Redesigning a nanobody against a plasmid stabilization protein

The target is a plasmid stabilization system protein from Opitutae, and the sequence used may be a single domain of it: MKKAVKIVPWVVSDDLQAIYDYHRCFSAEKAERILEEFDRIVALIELNPSLFHERDAGWRVYPFESGTYLLYYRELETMWLVAGVFHARRHPHWIRNLLGQRR
The starting binder is a nanobody, numbered here sequentially along the chain: EVQLVESGGGLVQPGGSLRLSCAASGFRIKYAILSWVRQAPGKGLEWVSYINGYTGDTNYADSVKGRFTISRDNSKNTLYLQMNSLRAEDTASYYCARYKPKSDSYDVWGQGTLVTVSS

A model of the two together, with the target as the first chain:
């Protein structure tokens, strides 16, 4: 059975917006390309949500932009949840704590 | 520089219609959550509607449901509010604002556009 993919609003308003703001200071084209890659990853998850193995307490992790950013998603009872996009250098305990606050 | 600029306000008779626009620059509305918020003369702020630029999901205050429609055009980086069946109580300055769910607050505001509904 194919479950719907949901994106937590914080991903849009906080995570993606912060990435865009940072990179546009150097290159608007690069900022757009990074966010377009996010779009492609979501489409990929919608087609095959089991693409990546679980890595951390039920979270699946997709690295992009040459490993700079990590997309976090997980399977819930009725849906797949995209819950975060973080810089790869963030401490894993910080990421886990923040994800625990997101729905 | 991050900016929101509203336009389309004016004087309209009860029962009339107006379309407000909010042009964004310095960020992409596709990756933002945006609201219309209004302030009647001498009153506090009243949330009107929001849209998620990525998903297209919308919601409305009870006072405007069925009469107002929020929309966006990501290619033009512009937010809209179609206001129909206008009433005197809709008289207000209308602001668009970028919403931050974590803090339940707005970090970017436009300067507002005045809508006056009067005979």
């Amino acid at each position: 059975m194919k479950k719907a993919v949901k994106i937590v609003p914080w991903v849009v308003s906080d995570d993606l917006q912060a990435i865009y703001d940072y990179h546009r200071c150097f290159s608007a084209e690069k900022a757009e390309r990074i966010l377009e890659e996010f779009d492609r990853i979501v489409a990929l998850i919608e087609l095959n949500p089991s693409l990546f193995h679980e890595r951390d307490a039920g979270w699946r992790v997709y690295p992009f932009e040459s490993g700079t950013y990590l997309l976090y998603y997980r399977e819930l009872e009725t849906m797949w949840l995209v819950a975060g996009v973080f810089h790869a250098r963030r401490h894993p305990h910080w990421i886990r704590n923040l994800l625990g606050q997101r729905r | 520089e991050v900016q929101l600029v509203e336009s389309g306000g004016g004087l309209v008779q009860p029962g009339g219609s107006l379309r407000l626009s909010c042009a964004a620059s310095g960020f992409r509305i596709k990756y933002a959550i945006l609201s219309w918020v209004r302030q009647a003369p001498g009153k506090g702020l009243e949330w009107v509607s929001y849209i998620n630029g990525y998903t297209g999901d919308t919601n409305y205050a009870d006072s405007v449901k069925g009469r107002f429609t929020i929309s966006r055009d990501n290619s033009k980086n512009t937010l809209y509010l179609q206001m129909n069946s206008l009433r005197a109580e809709d008289t207000a300055s209308y602001y668009c604002a970028r919403y931050k769910p974590k803090s339940d607050s707005y970090d970017v505001w436009g300067q507002g556009t005045l809508v006056t509904v009067s005979s």
Both the structures and the effects on binding described here come from computation; they are likely, but nobody has verified them by experiment.

The first candidate carried K30H + Y31I + A32F in CDR1 and Y54I in CDR2. Judged against the starting design, the combination was predicted to confer greatly diminished binding to the target, so the starting design stayed in place. In that design, the binder's Lys30 formed a salt bridge with the target's Asp39, while Tyr31 and Tyr54 each packed against Asp39 and hydrogen-bonded to it. Ala32 made only slight contact. The model could not place the altered binder reliably. Isoleucine cannot replace tyrosine's hydrogen bond, which probably contributed, though four swaps came together.

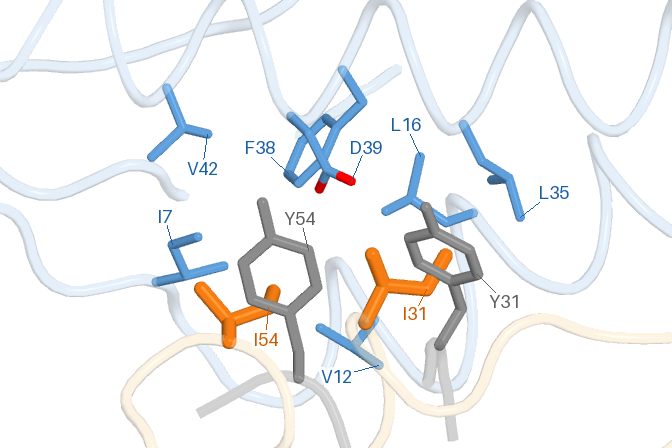
Close-up of Y31I + Y54I near the target's Leu16, Phe38 and Asp39, with the old side chains gray, the new ones orange and the target's residues blue. In every panel, a dashed line is a polar contact in that particular model; some don't hold up in repeat predictions, and the text doesn't count them.

Next came F27V + Y31R + I33L in CDR1 with Y99F in CDR3. The affinity of this variant, set against the best design so far, was predicted to come out far behind, and nothing was carried forward. Tyr31 had been packing on the target's Leu16, Leu35 and Asp39, and Ile33 on Pro9, while Phe27 and Tyr99 sat at the margins. No dependable arrangement emerged for the new side chains. Arginine could in principle attract Asp39, so charge does not explain the loss; giving up the tyrosine ring may have mattered more.

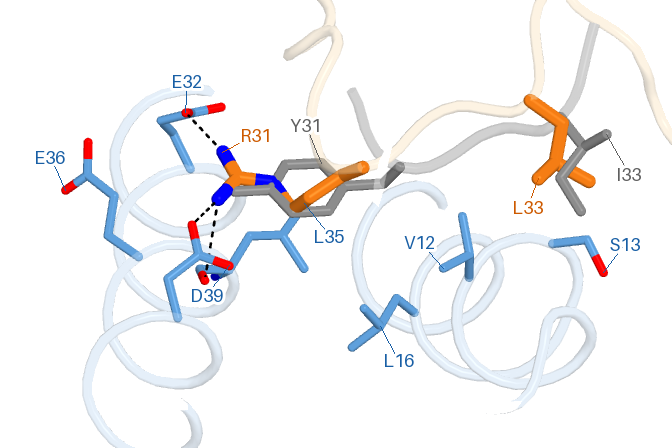
Close-up of Y31R + I33L, with the target's Val12, Leu16, Leu35 and Asp39 among the residues drawn.

The following candidate combined F27V + Y31L in CDR1 with Y99D + P101W in CDR3. Predicted call: it sharply reduced binding, and the starting design remained the best so far. Leucine at 31 is greasy enough to sit near the target's Leu16 and Leu35, but it cannot form the hydrogen bond Tyr31 made to Asp39. At 101, proline had packed on the target's Trp10 and Ser13. The modelled complex was too uncertain to show what tryptophan did there, and the four effects cannot be separated.

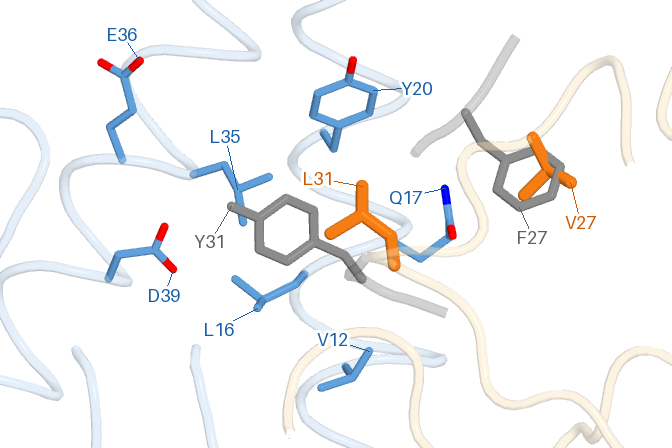
Close-up of Y31L + F27V, with the target's Leu16, Gln17, Tyr20 and Asp39 among the residues drawn.

Y54S was a single swap in CDR2. Judged against the best design so far, it was predicted to confer greatly diminished binding, and it was dropped. Tyr54 had packed on the target's Ile7, Val12, Phe38 and Asp39 and hydrogen-bonded to Asp39. Serine keeps a hydroxyl but loses the ring, and the model no longer settled on a trustworthy complex. With nothing else changed, the loss belongs to this position; the likely reason is that serine is too small to fill the space the tyrosine occupied.

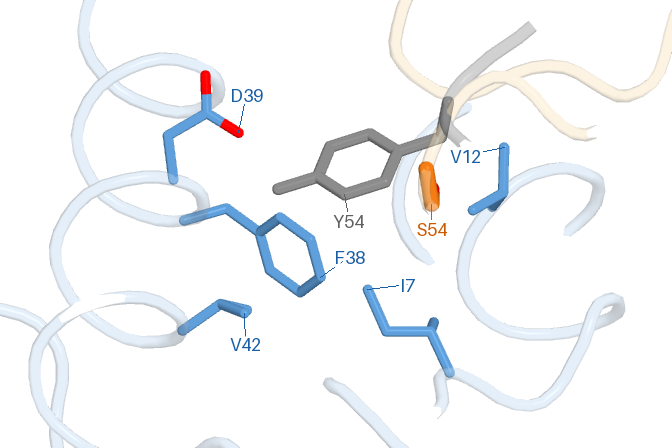
Close-up of Y54S, with the target's Ile7, Val12, Phe38, Asp39 and Val42 drawn.

Another candidate paired Y54N in CDR2 with Y99N + P101D in CDR3. Its affinity, set against the best design so far, was predicted to come out far behind, leaving that design unchanged. Asparagine is polar and much smaller than Tyr54, a poor match for the target's Ile7, Val12 and Phe38. Pro101 had rested on Trp10 and Ser13, and Tyr99 had made slight contact with Ser13. The binding arrangement could not be modelled with confidence, so the share of each swap is unknown.

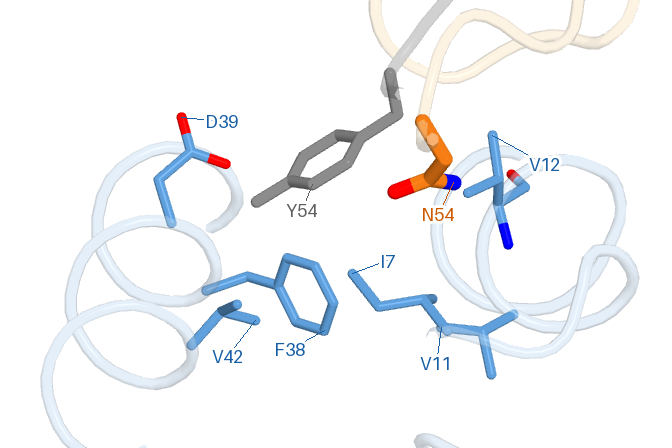
Close-up of Y54N, laid onto the earlier design's pose, with the target's Ile7, Val12, Phe38 and Asp39 among the residues drawn.

N52I in CDR2 was then tried with P101A + K102R in CDR3. Predicted call: the combination enhanced binding, and all three swaps were carried into the new best design so far. Ile52 packed on the target's Pro9 and Val12, where Asn52 had made only slight contact. Ala101 kept its contact with Trp10, and the backbones of Ala101 and Arg102 both hydrogen-bonded to Asp14. Elsewhere, the binder's Arg98 gained a hydrogen bond to Gln17 and a salt bridge with Asp21, while Lys100 lost its hydrogen bond to the backbone of Ser13. The added polar contacts may explain the gain, but no single swap can claim it.

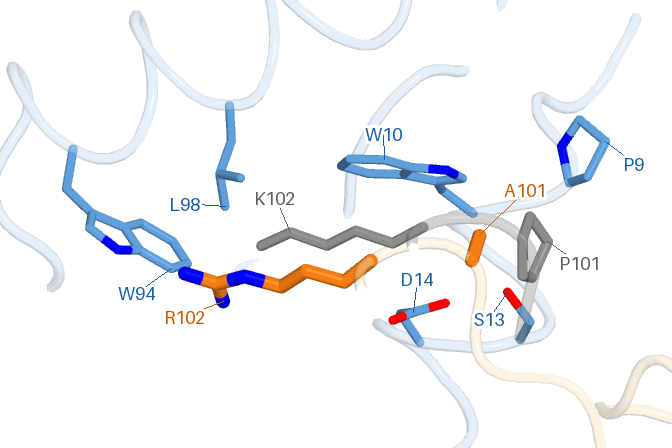
Close-up of P101A + K102R, with the target's Pro9, Trp10, Ser13 and Asp14 among the residues drawn.

The next candidate carried F27Y + R28N + A32F in CDR1 and Y99I in CDR3. Judged against the best design so far, it was predicted to confer greatly diminished binding, and none of it was kept. Arg28 had packed on the target's Tyr20 and Glu32 and held a salt bridge with Glu32. Asparagine has no charge with which to replace that bridge, a plausible part of the loss. The other three positions had made only light contact, and no reliable complex was found to show how their replacements behaved.

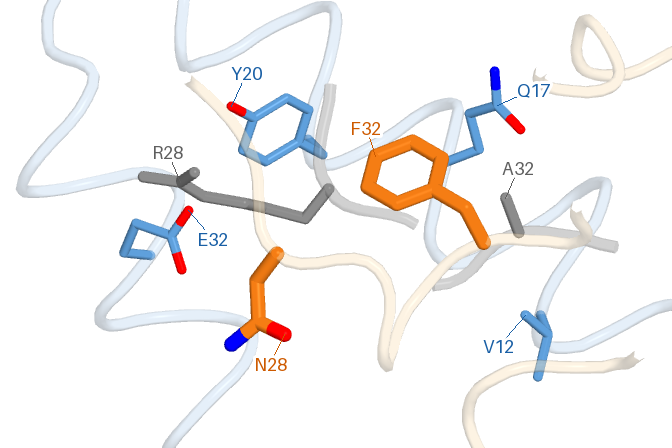
Close-up of A32F + R28N, with the target's Val12, Gln17, Tyr20 and Glu32 drawn.

Four CDR3 swaps followed together: R98N + A101L + R102W + D107Q. The affinity of this variant, set against the best design so far, was predicted to come out far behind, so the earlier loop was retained. Arg98 had reached the target's Gln17 and Asp21, the latter through a salt bridge that neutral asparagine cannot make. Ala101 and Arg102 had offered backbone hydrogen bonds to Asp14. The model gave no firm position for the new loop, so it is unclear whether the lost charge or the bulkier Leu101 and Trp102 did more harm.

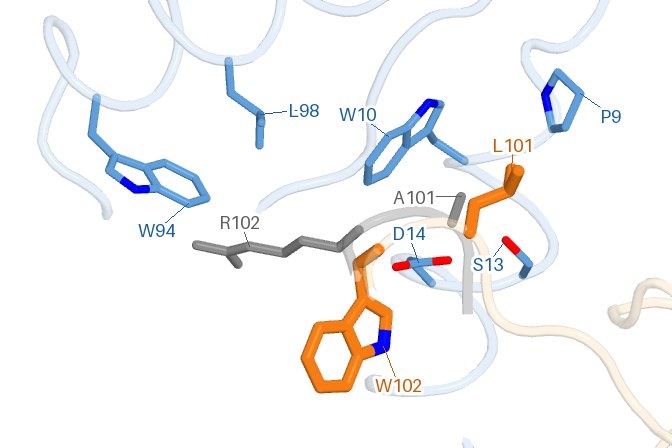
Close-up of A101L + R102W, with the target's Pro9, Trp10, Ser13 and Asp14 among the residues drawn.

A101H was tested alone in CDR3. Predicted call: it enhanced binding, and His101 joined the best design so far. Like Ala101, it packed on the target's Trp10 and kept the backbone hydrogen bond to Asp14. Histidine's larger, aromatic side chain probably suits the tryptophan better than alanine's methyl group. Two neighboring contacts also appeared, from the binder's Tyr31 to Val12 and from Ile33 to Trp10. Because this was a single swap, the predicted gain can be assigned to it.

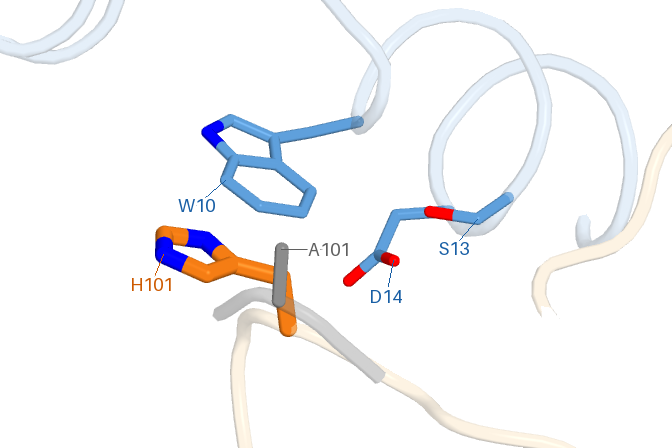
Close-up of A101H, with the target's Trp10, Ser13 and Asp14 drawn.

F27K + R28W + Y31E in CDR1 were then combined with I52M in CDR2. Judged against the best design so far, the set was predicted to confer greatly diminished binding, and it was discarded. Glu31 would bring a negative charge toward the target's Asp39, where Tyr31 had hydrogen-bonded, and Trp28 would give up Arg28's salt bridge with Glu32. Either could plausibly hurt. Phe27 had packed on Gln17 and Ile52 on Pro9, but the model could not establish what their replacements did.

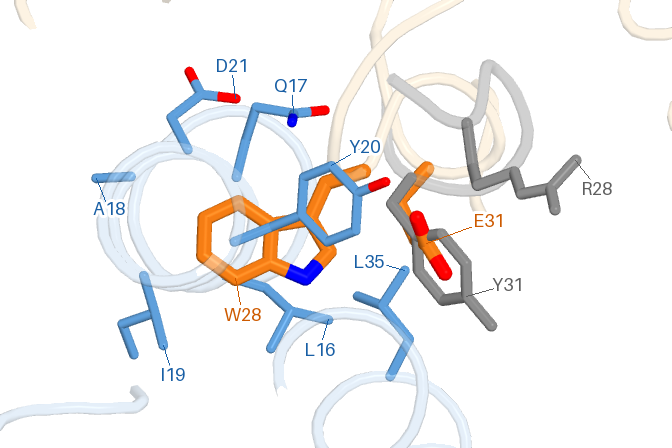
Close-up of Y31E + R28W, laid onto the earlier design's pose, with the target's Leu16, Gln17, Tyr20 and Leu35 among the residues drawn.

Another combination was Y31F + I33L in CDR1, Y54F in CDR2 and Y99D in CDR3. Its affinity, set against the best design so far, was predicted to come out far behind, and the previous residues stayed. Phenylalanine preserves the ring of tyrosine but lacks its hydroxyl, so the side-chain hydrogen bonds from positions 31 and 54 to the target's Asp39 could not be made. That may account for some of the loss. Leu33 and Asp99 changed at the same time, and no confident complex was available to apportion the blame.

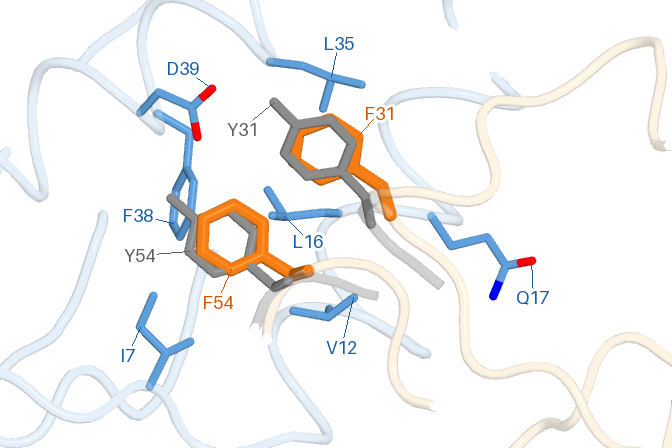
Close-up of Y31F + Y54F, with the target's Val12, Leu35, Phe38 and Asp39 among the residues drawn.

R102E reversed a charge in CDR3. Predicted call: it did nothing appreciable to binding, and Arg102 was kept. The backbone hydrogen bond from position 102 to the target's Asp14 survived, since it does not depend on the side chain, although Glu102 placed a like charge near that aspartate. The binder's Phe27 gained packing on Tyr20 and Tyr31 gained a backbone hydrogen bond to Gln17, while Tyr54 lost its packing on Asp39. These small gains and losses may have offset one another.

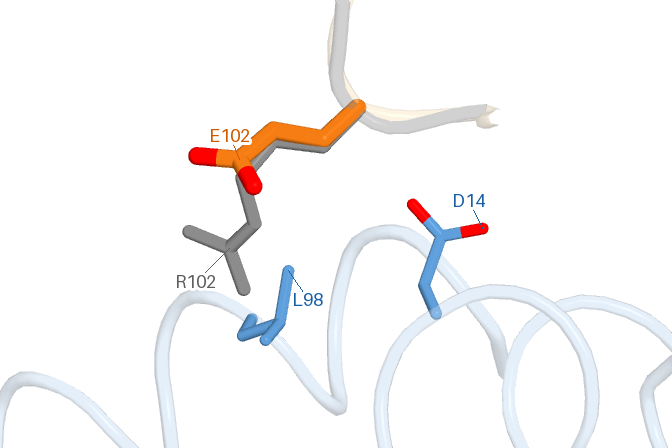
Close-up of R102E, with the target's Asp14 and Leu98 drawn.

Y31V in CDR1 was next joined by R98N + H101W in CDR3. Judged against the best design so far, the trio was predicted to confer diminished binding, and it was not adopted. Val31 still packed on the target's Leu16 and Leu35 but lost both the packing and the hydrogen bond to Asp39. Asn98 hydrogen-bonded to Gln17 but gave up the salt bridge with Asp21. Trp101 actually added contacts with Pro9 and Ser13 while keeping those to Trp10 and Asp14. The lost polar contacts at 31 and 98 probably outweighed these additions.

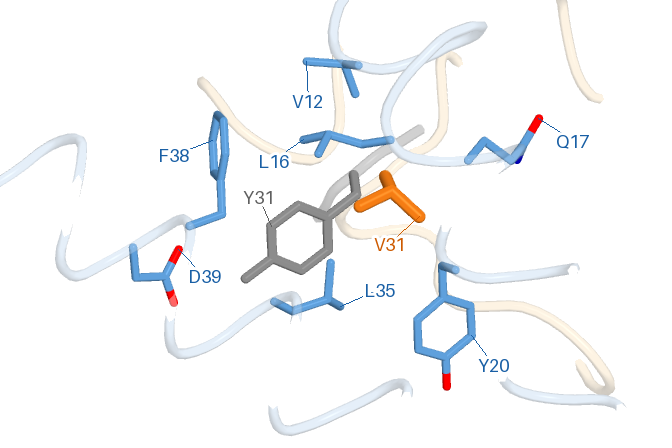
Close-up of Y31V, with the target's Leu16, Gln17, Leu35 and Asp39 among the residues drawn.

The candidate after that held F27Y + Y31G in CDR1 and Y54E in CDR2. Its affinity, set against the best design so far, was predicted to come out far behind, and the best design so far was left alone. Glycine has no side chain to replace Tyr31's packing on the target's Val12, Leu35 and Asp39. Glu54 would set a negative charge against Asp39 and lose the tyrosine ring. Both changes probably hurt, but their effects cannot be separated, and the modelled complex was not dependable.

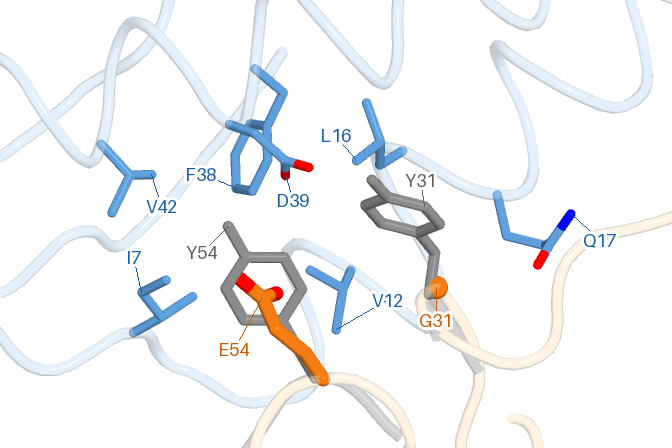
Close-up of Y54E + Y31G, laid onto the earlier design's pose, with the target's Val12, Leu16, Phe38 and Asp39 among the residues drawn.

F27Y in CDR1, I52W + Y54F in CDR2 and Y99F in CDR3 were tried together. Predicted call: the set sharply reduced binding, and all four were left out. Here the contacts could be read. Phe54 still packed on the target's Ile7, Val12 and Phe38, but its contacts with Asp39 were gone, hydrogen bond included. Trp52 stayed on Pro9, Tyr27 moved from Gln17 to Tyr20, and His101 gained a hydrogen bond to Trp10. The missing hydroxyl at 54 may be part of the answer, but the contacts do not fully explain so large a drop.

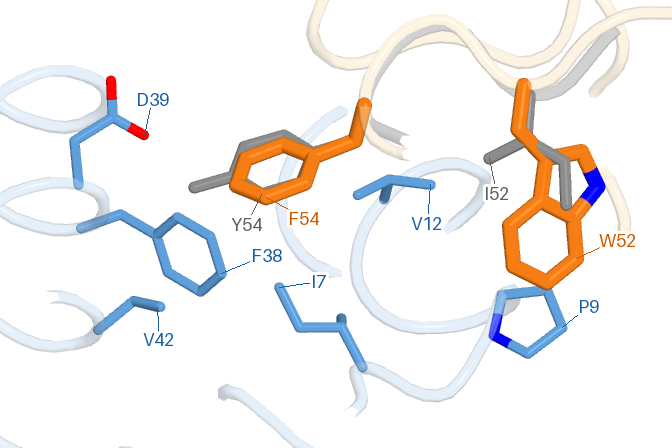
Close-up of Y54F + I52W, with the target's Ile7, Pro9, Phe38 and Asp39 among the residues drawn.

F27L + K30H in CDR1 came with Y54I in CDR2. Judged against the best design so far, this variant was predicted to confer diminished binding, and it was set aside. Ile54 kept only Val12 of the four target residues Tyr54 had packed on, and lost the hydrogen bond to Asp39. His30 found no lasting partner where Lys30 had held a salt bridge with the same aspartate, and Leu27 made only marginal contact with Tyr20. Asp39 was thus left with fewer polar partners, a likely contributor to the loss.

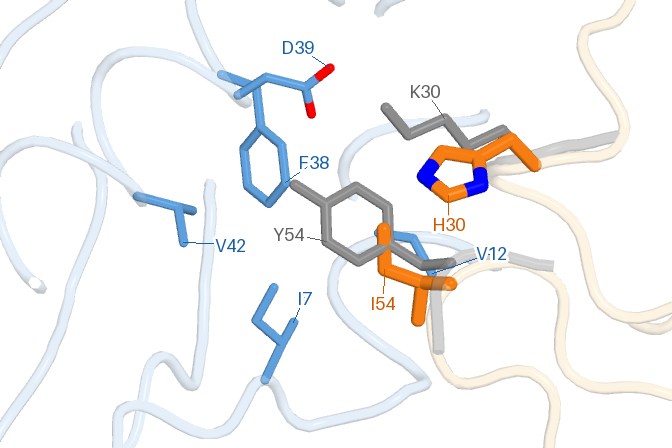
Close-up of Y54I + K30H, with the target's Val12, Phe38, Asp39 and Val42 among the residues drawn.

Y54V tested the CDR2 position by itself. Its affinity, set against the best design so far, was predicted to come out behind, so Tyr54 remained. Valine kept the packing on the target's Val12 but lost that on Ile7, Phe38 and Asp39, along with the hydrogen bond to Asp39. A new backbone hydrogen bond from the binder's Tyr31 to Gln17 evidently did not compensate. Valine is hydrophobic but small and unable to hydrogen-bond through its side chain, which probably explains the loss.

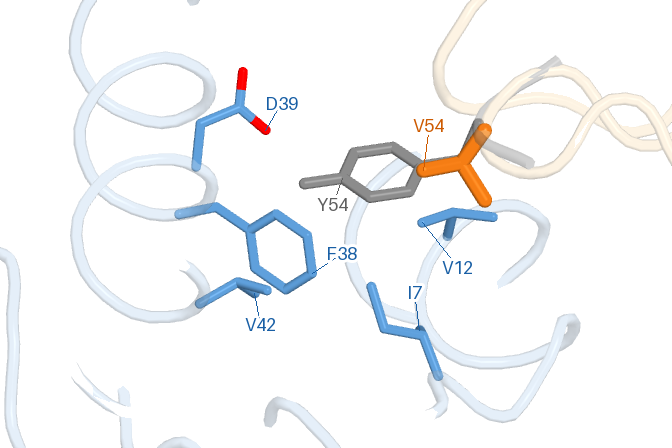
Close-up of Y54V, with the target's Ile7, Val12, Phe38 and Asp39 among the residues drawn.

A further candidate joined G26Q in CDR1, I52N + D57E in CDR2 and K100Y in CDR3. Predicted call: it enhanced binding, and all four swaps were carried forward. Gln26 hydrogen-bonded to the target's Arg24, as Gly26 had done through its backbone. Tyr100 packed on Asp14 in place of Lys100's hydrogen bond to the backbone of Ser13. Asn52 gave up firm packing on Pro9, and Glu57 touched nothing steadily. Phe27 and Arg28 gained packing on Tyr20, and Tyr99 on Trp10, while Tyr31 lost Val12. The extra aromatic packing may have helped, but the gain belongs to the group.

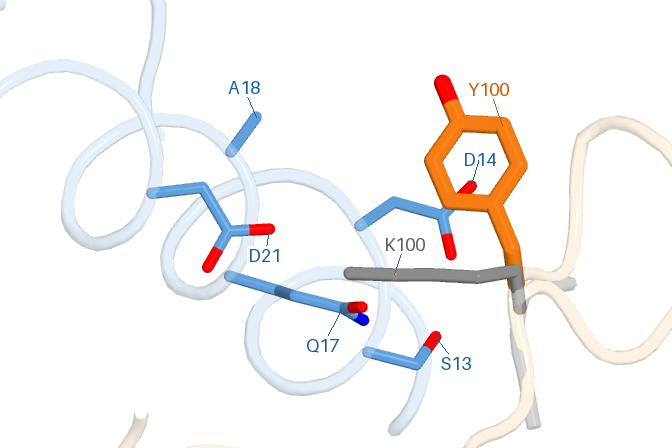
Close-up of K100Y, with the target's Ser13, Asp14, Gln17 and Asp21 among the residues drawn.

That last candidate was the overall best, and its binding was predicted to be far better than that of the starting design. It differs from the start by G26Q, D57E, K100Y, P101H and K102R, with position 52 back to its original asparagine: EVQLVESGGGLVQPGGSLRLSCAASQFRIKYAILSWVRQAPGKGLEWVSYINGYTGETNYADSVKGRFTISRDNSKNTLYLQMNSLRAEDTASYYCARYYHRSDSYDVWGQGTLVTVSS

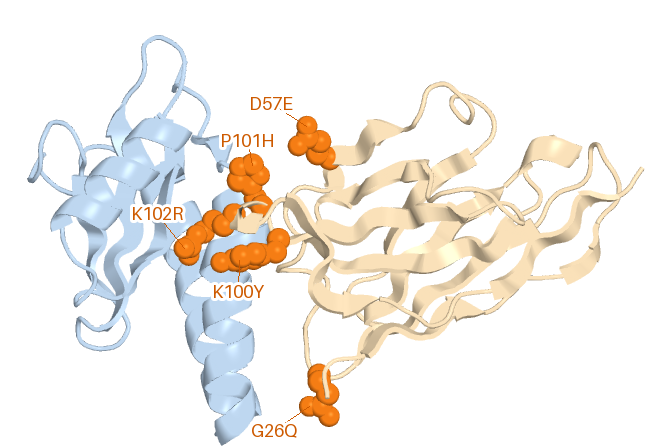
The whole final complex, with the target pale blue, the binder pale orange and the side chains that differ from the start shown as orange spheres.

The predictions favor a binder that meets this target's mixture of greasy and acidic surface with both aromatic rings and well-placed polar groups. Position 54 is the clearest case: tyrosine covers Ile7, Val12 and Phe38 while hydrogen-bonding to Asp39. Serine and valine each lost when tested alone, and every other replacement lost in company, so small, purely greasy or acidic side chains are best avoided there. Tyrosine also looks best at 31, though every replacement there came with other swaps.

Positive charge appears useful at 30, 28 and 98, facing Asp39, Glu32 and Asp21 respectively. Replacements at these positions appeared only in losing combinations, so the case for each is suggestive. At 101, histidine beat alanine directly and suits Trp10; tryptophan also reached Trp10, but in a losing group. Position 102 seems to contribute mainly through its backbone, since reversing its charge changed little. Tyrosine at 100 and glutamine at 26 belong to the best design, but their separate worth is untested. Position 52 gives no clear rule: isoleucine arrived in one improved group and asparagine returned in another.